Target, an integrating conjugative element protein from Thioalkalivibrio denitrificans: MAPLLGDGWRPQDEAPAGRPGGPAGDMDIFPIRTPQMRPGHLGASQPAAEVAARLRGLSRPFCLIGSDELSLRWLAGNRSDLLEMGAICMLVEAETVNDLSTVLQHARGIPMTPASASDLAEHLSLSVYPVLITRDGFRQ

Starting design, a 72-residue minibinder: DLEEILKKKKKEQKKYLKYLTKKFKKLFKKLKKAEKKGDEEEAEKAFKELNQVLDNFEASASFLKGFERLFQ

Co-folded model of the target and the binder:
Amino acid sequence: MAPLLGDGWRPQDEAPAGRPGGPAGDMDIFPIRTPQMRPGHLGASQPAAEVAARLRGLSRPFCLIGSDELSLRWLAGNRSDLLEMGAICMLVEAETVNDLSTVLQHARGIPMTPASASDLAEHLSLSVYPVLITRDGFRQ
Amino acid sequence: DLEEILKKKKKEQKKYLKYLTKKFKKLFKKLKKAEKKGDEEEAEKAFKELNQVLDNFEASASFLKGFERLFQ
């Protein structure tokens, strides 16, 4: 009857950081890099009219985040809102699978996928994360 | 250009989905083992991690659909 959960088993926590491939060995998607973007504050940035029109096609809000401290604090502070709106998040900067694990600890329950956002960053004219992308524009 | 970008993005996500499949199998074995032992705490932990993996499968699919729409 009760769902039985506890702390995640983490044998990889003892693995040296210098090992190629990390715990999966054959997972070659890391590192994830998005050179156009960096951690920072969104400020007053708004999408241009062409970008805003494209955003109207979104069915779900999605966020772009890194594995940096700003992104982790943002996730922790916004977790409830992100869950409530049905958002998904894209991890756009991460060195290893351990970075993904760390991010997931701060964003438990939020659907998450690691991927470079270089194409998106250019297409949407975005340069900072964390950022929430909605039908109505960009928010932080 | 769009078709090439989407093909590349799908290929990258396929690699991530293979990782998720491996992780799901490991966690399922952990859950079954913990339930057999009556270790309620470890079973609950494995179950929450399994649900996260399922959510992450959904995230990959949903993101590819959204990505395609943004680039049309």

The binder lays two helices across the target. Helix 1 meets target D26 to I29, M112 to S116 and the acidic D119. Helix 2 runs past target G109 to M112 and ends at a hydrophobic patch formed by target L55, L58, F62 and L120.

All structures and binding outcomes here come from a model, and none has been measured. Each variant mutates the binder and is compared with the baseline, the best design so far.

## Variant 1: L31V+E49L

Binder L31 has no steady target contact, and E49 only grazes target W9. If you were deciding whether to order L31V+E49L, would you expect better or worse binding?

Result: Far worse; predicted binding drops, and the model cannot place the binder reliably. The sparse original contacts do not explain the loss.

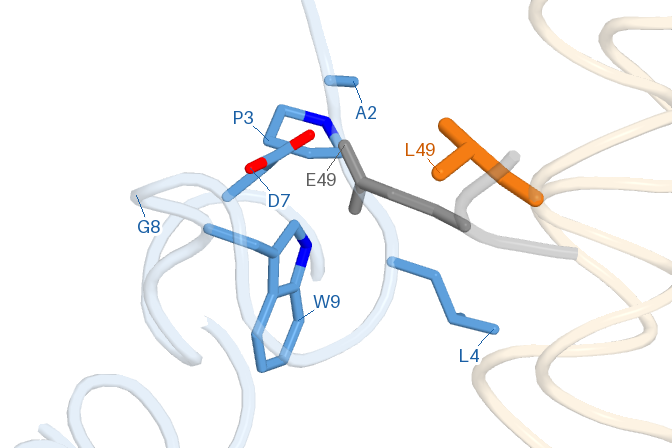
E49L, with the old side chain gray, the new one orange, and target residues including L4 and W9 blue. Throughout, dashed lines are the polar contacts of just the one model drawn; the description keeps to bonds found in a majority of the models.

## Variant 2: K9Q+L70F

Binder K9 forms a salt bridge with target D119 and a hydrogen bond to the target's S116 backbone, while L70 sits in the hydrophobic patch. Should K9Q+L70F go into an affinity-maturation round?

Result: No; it is predicted to undermine binding severely. No dependable pose emerges. Losing the charge pair or crowding the patch with a ring could each be responsible.

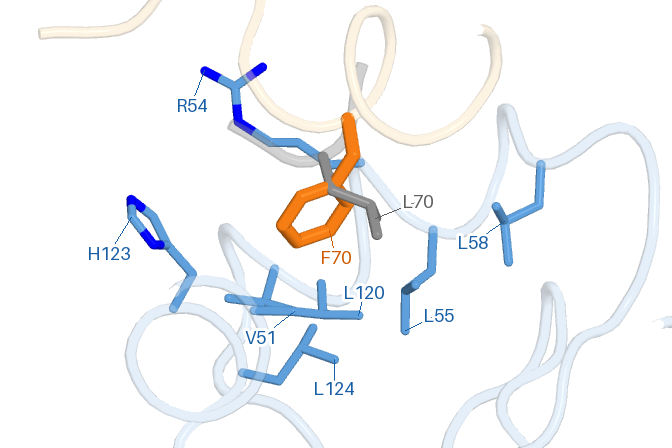
L70F among target L55, L58, L120 and H123.

## Variant 3: Y16E+Y19L

Binder Y16 rests on target I29, T113 and P114 and hydrogen-bonds to the target's M112 backbone. Binder Y19 touches target M27 and V97. Is binding enhanced by Y16E+Y19L?

Result: No, predicted binding is greatly diminished, and the placement becomes uncertain. Removing both rings probably costs nonpolar contact, and glutamate may be hard to bury.

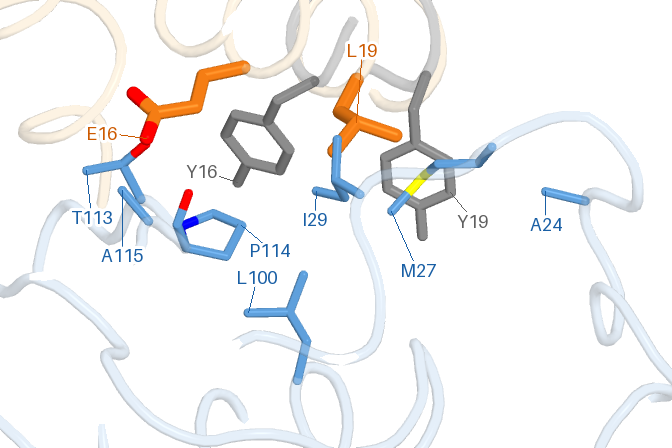
Y16E+Y19L laid onto the baseline pose, near target M27, I29 and P114.

## Variant 4: K9Y+E12T+E42A

Binder K9 bonds to target S116 and D119, while E12 and E42 brush target I29 and L4, respectively. Does the binder do better with K9Y+E12T+E42A?

Result: Yes, far better in the model, and this becomes the baseline. In a shifted pose, Y9 lies against target A115, T12 meets target I29, and A42 has no steady contact. Binder K8 takes over the salt bridge to target D119. Adding packing while keeping a charge pair may explain the gain, though no mutation is tested alone.

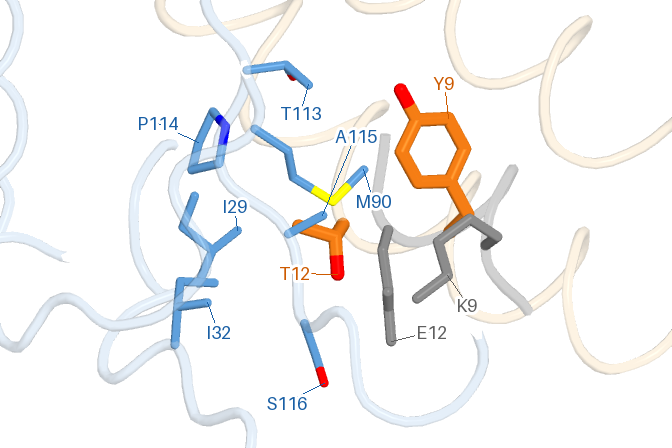
K9Y+E12T beside target I29, A115 and S116.

## Variant 5: Q52Y+D55L+S60L

Binder Q52 hydrogen-bonds to the backbone of target G109 and I110, D55 leans on target P111, and S60 skims target T113. In which direction does Q52Y+D55L+S60L push binding?

Result: Sharply downward, by prediction. Y52 keeps the bond to target I110 and reaches target L104, but both leucines make scant contact. The pose shifts and binder A59 leaves target M112, suggesting that the added bulk seats helix 2 less well.

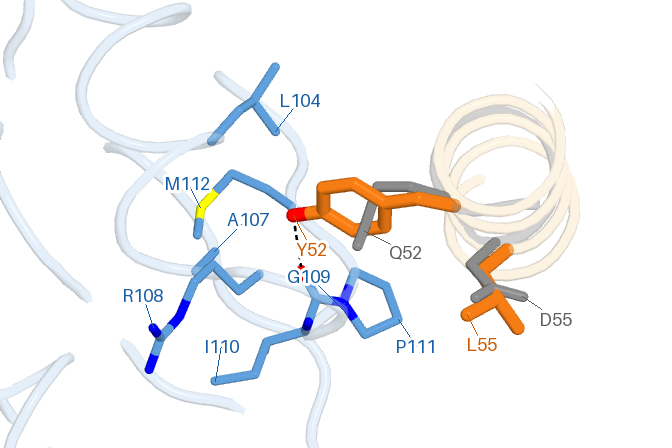
Q52Y+D55L near target L104, I110 and P111, with the old binder laid onto the new pose.

## Variant 6: I5V+Q52E

Binder I5 touches target D119, and Q52 bonds to the target backbone at G109 and I110. Would you expect I5V+Q52E to bind better or worse than the baseline?

Result: Neither; predicted binding is about the same, and the baseline stays. V5 still touches target D119, while E52 only brushes target R108 and G109. The glutamine's hydrogen bonds therefore seem dispensable.

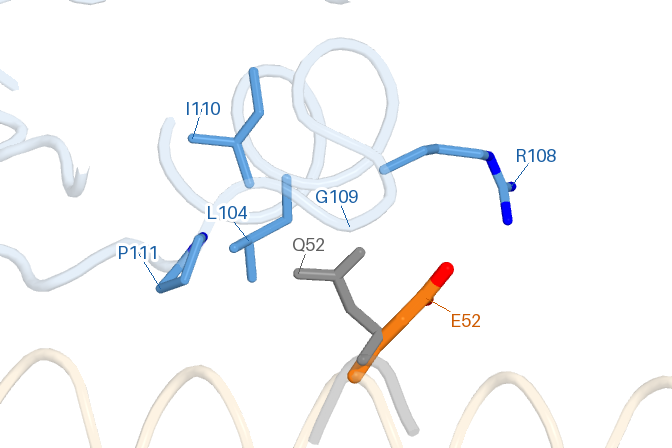
Q52E beside target R108, G109 and I110.

## Variant 7: Q52Y+L70Q

Binder Q52 holds target G109 and I110. Binder L70 nestles against target L58 and F62, its backbone bonded to target H123. Does Q52Y+L70Q belong in affinity maturation?

Result: No; it is expected to weaken binding greatly. The pose shifts, taking Y52 to target N98 and S101, while Q70 hydrogen-bonds to target S59 and R60. These polar bonds may be a poor exchange for a buried leucine.

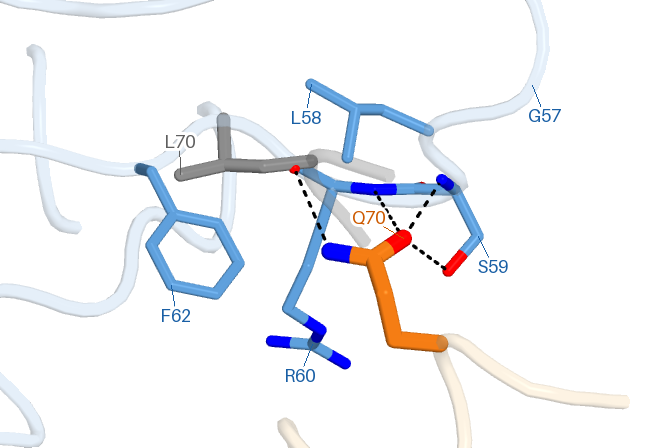
L70Q near target L58, S59 and R60, with the old binder laid onto the new pose.

## Variant 8: Q13K+Q52D+R69L

All three original binder residues make hydrogen bonds: Q13 to target T113 and P114, Q52 to target G109 and I110, and R69 to target G57. Does Q13K+Q52D+R69L enhance binding?

Result: No, computed binding is much diminished. K13 has no steady contact, D52 hardly reaches target G109, and L69 lies against target G57 and L58. Losing Q13 is a plausible cause, since lysine cannot both donate and accept hydrogen bonds as an amide does.

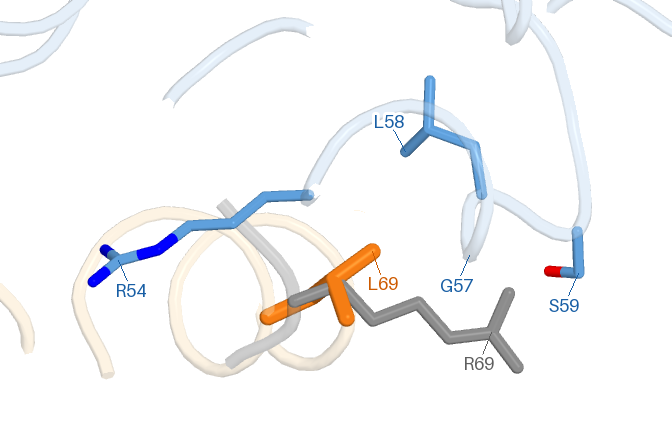
R69L beside target G57 and L58.

## Variant 9: Y19I+S60D+L70A

Binder Y19 covers target M27 and V97, S60 grazes target T113, and L70 meets target L58 and F62. Is binding better with Y19I+S60D+L70A?

Result: No, it is predicted to be far worse, with no reliable pose. Alanine may leave the patch underfilled, though the lost ring or added charge could also matter.

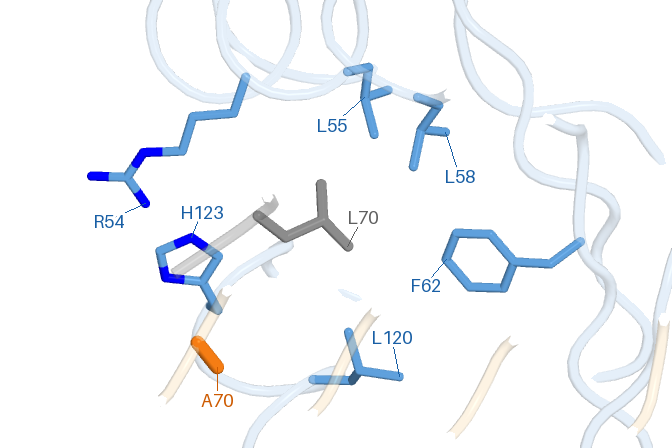
L70A laid onto the baseline pose, among target L55, L58, F62 and L120.

## Variant 10: Y16N+L70R

Binder Y16 bonds to target M112 and lies over target T113 and P114, while L70 occupies the hydrophobic patch. Which way does Y16N+L70R move binding?

Result: Steeply downward in the model, which settles on no convincing placement. Both mutations put strongly polar groups where larger nonpolar surfaces once packed, probably making burial costly.

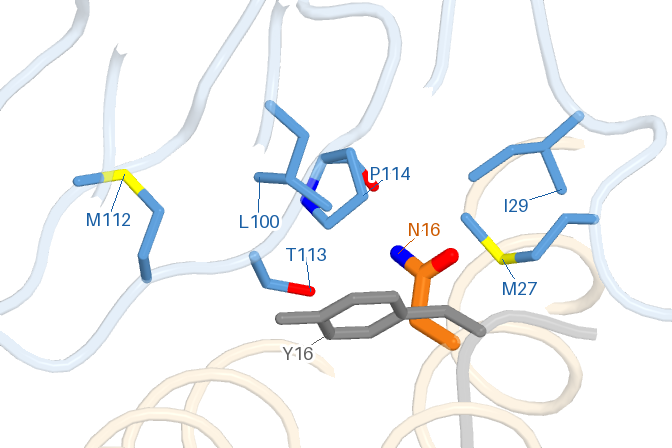
Y16N laid onto the baseline pose, near target M112, T113 and P114.

## Variant 11: Q52Y+A59K+F71L

Binder Q52 bonds to target G109 and I110, A59 fits against target P111 and M112, and F71 touches target D119, L120 and H123. Before ordering Q52Y+A59K+F71L, would you bet on better or worse binding?

Result: Much worse; predicted binding falls. Y52 packs along target G109 to P111, and L71 keeps the phenylalanine's partners. In the shifted pose, K59 approaches target R60, which loses its salt bridge to binder E58. Repulsion between the positive charges likely contributes.

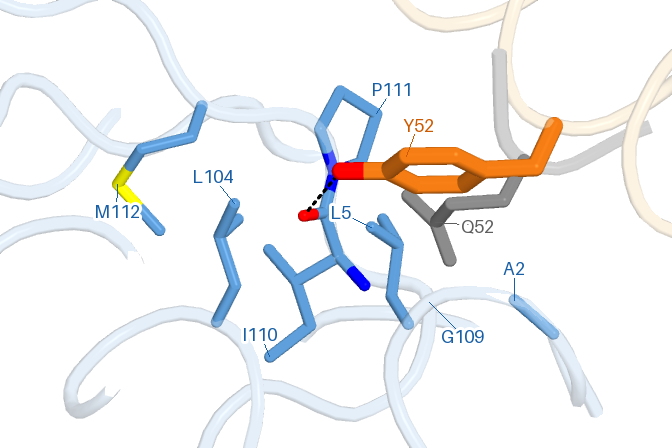
Q52Y beside target G109, I110 and P111.

## Variant 12: Y19N+Q52P+F63Y

Binder Y19 touches target M27 and V97, Q52 holds target G109 and I110, and F63 sits among target F62, I88, C89, M90 and T113. Should Y19N+Q52P+F63Y enter affinity maturation?

Result: Optional; predicted binding seems unaffected, and the baseline is kept. N19 bonds to the target's D26 backbone, P52 skims target S101, and Y63 contacts target I88, C89 and P111 to T113. The binder adopts a different pose, so these mutations may not suit the original one.

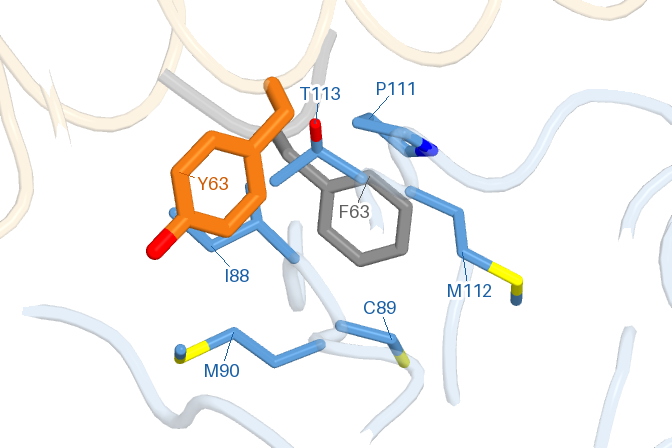
F63Y near target I88, C89 and M112, with the old binder laid onto the new pose.

## Variant 13: Y9R+F71Y

Binder Y9 rests on target A115, and F71 on target D119, L120 and H123. Is binding enhanced by Y9R+F71Y?

Result: No, modelled binding is heavily diminished. R9 bonds to target S116 and pairs with target D119, but binder K8 loses its own salt bridge there. Y71 hydrogen-bonds to target D119 and leaves target L120. Trading nonpolar packing for polar bonds appears unfavorable here.

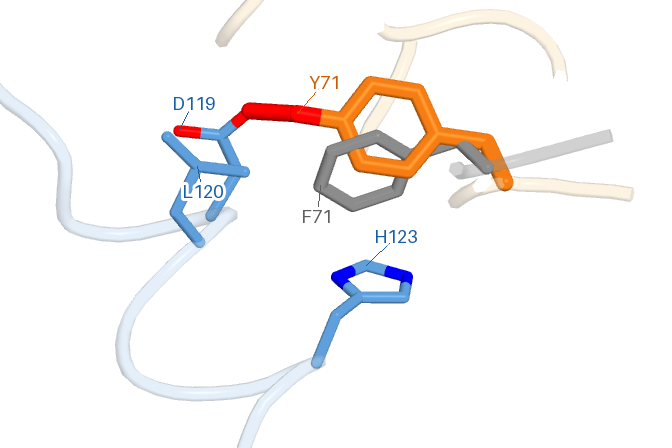
F71Y beside target D119, L120 and H123.

## Variant 14: R69L+F71L

Binder R69 hydrogen-bonds to the target's G57 backbone, and F71 lies against target D119, L120 and H123. Does the binder hold the target better with R69L+F71L?

Result: Yes, predicted binding is better, and this becomes the baseline. L69 contacts target G57 and L58, and L71 contacts target L120 and H123. Between them, binder L70 gains packing against target L120 and a backbone bond to target R54. The leucines may fit the patch more snugly together. Each appeared earlier in a losing variant, perhaps outweighed by its companion mutations.

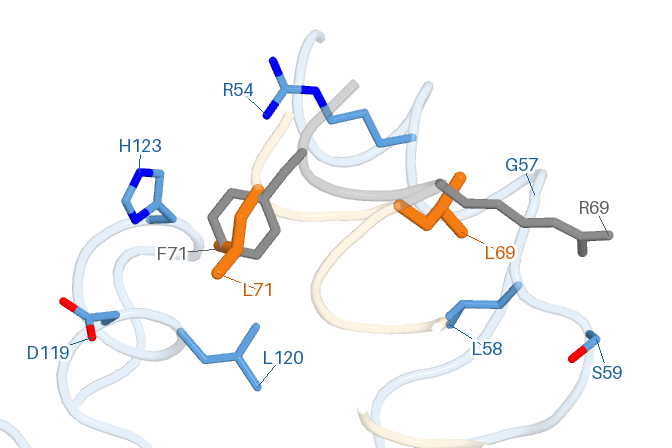
R69L+F71L near target G57, L58, L120 and H123.

## Variant 15: Y9L+Q52M+F63H

Binder Y9 touches target A115, Q52 meets target L104, G109 and I110, and F63 lies across the target's strands. In which direction does Y9L+Q52M+F63H push binding?

Result: Downward, as computed. L9 and M52 make only glancing contact, while H63 packs against target F62, I88 and M90 and bonds to target T113. The pose shifts and binder Q13 loses its hydrogen bonds, which, along with thinner packing, may explain the decline.

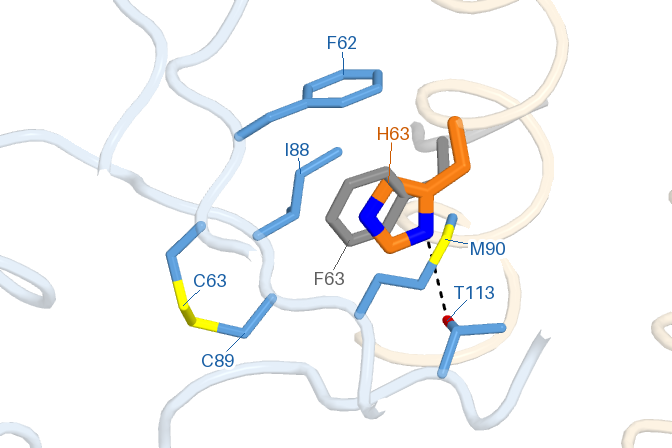
F63H among target F62, I88, M90 and T113.

## Variant 16: Y19I+D55N+L70Y

Binder Y19 meets target M27 and V97, D55 meets target P111, and L70 tucks among target R54, L55, F62 and L120. If you ordered Y19I+D55N+L70Y, would you expect a better or worse binder?

Result: Far worse; predicted binding drops. I19 moves to target G25 and D26, N55 bonds to target G109, and Y70 touches target R54 and H123. The tyrosine may be too large for the leucine's place, and the shifted pose breaks the bond from binder Y16 to target M112.

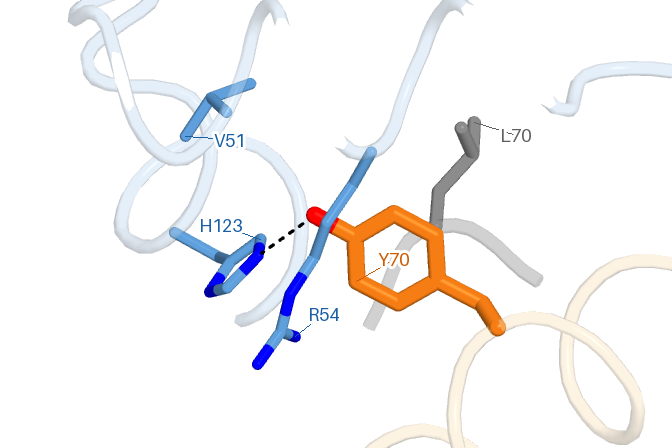
L70Y near target V51, R54 and H123, with the old binder laid onto the new pose.

## Variant 17: Q13L+K25R

Binder Q13 hydrogen-bonds to target T113 and P114, while K25 just brushes target W9. Is Q13L+K25R worth taking into affinity maturation?

Result: No; the model suggests it undermines binding. The pose shifts, and R25 reaches target Q12. L13 still touches target T113, but its side chain cannot hydrogen-bond, a likely source of the loss.

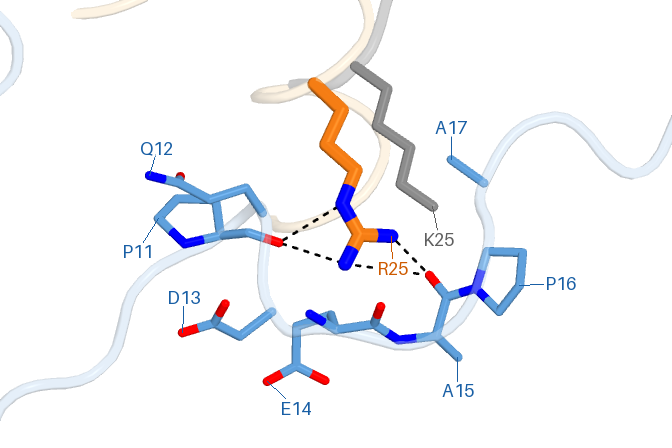
K25R near target P11, Q12 and D13, with the old binder laid onto the new pose.

## Variant 18: Q52R+S62K

Binder Q52 engages target L104, G109 and I110, and S62 lightly touches target R60, F62 and I88. Does Q52R+S62K enhance binding?

Result: No, predicted binding is greatly diminished. In a different pose, R52 bonds to target N98 and K62 rests on target P111. Extra bulk and positive charge near target R60 may disfavor the earlier arrangement.

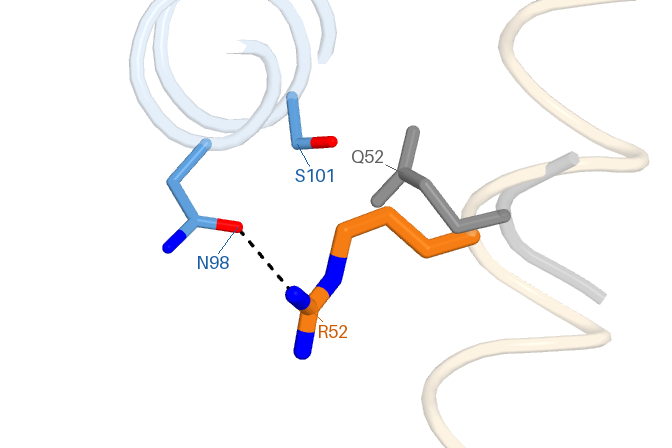
Q52R near target N98 and S101, with the old binder laid onto the new pose.

## What the predictions favor

The best design is variant 14, which carries K9Y+E12T+E42A+R69L+F71L and is predicted to bind far better than the start, with a confidently modelled interface.

Final sequence: DLEEILKKYKKTQKKYLKYLTKKFKKLFKKLKKAEKKGDEEAAEKAFKELNQVLDNFEASASFLKGFELLLQ

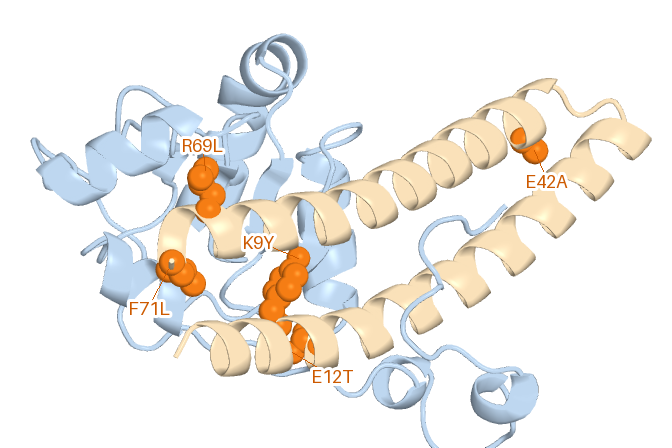
The final complex, with the target pale blue, the binder pale orange and the mutated side chains as orange spheres.

Because every variant combines mutations, preferences at single positions are inferences. On binder helix 1, the predictions favor tyrosine at 9 against target A115, an amide at 13 to bond with target T113 and P114, and tyrosine at 16 for both packing and a bond to target M112. Binder T12 and Y19 add packing, while K8 supplies the charge partner for target D119.

On helix 2, they favor a small residue at 59, phenylalanine at 63 over the target's strands, and leucines at 69, 70 and 71 against the hydrophobic patch. Binder N56 bonds to the target's M112 backbone, and E58 pairs with target R60. Position 52 can lose its hydrogen bonds without a predicted penalty, though tyrosine and arginine there appear only in much poorer variants.

The predictions argue most consistently against replacing binder L70: smaller, aromatic, polar and charged substitutes all accompany large losses. They also discourage positive charge at binder 59 or 62, removal of Q13 or Y16, and giving up nonpolar packing for extra polar bonds to target D119.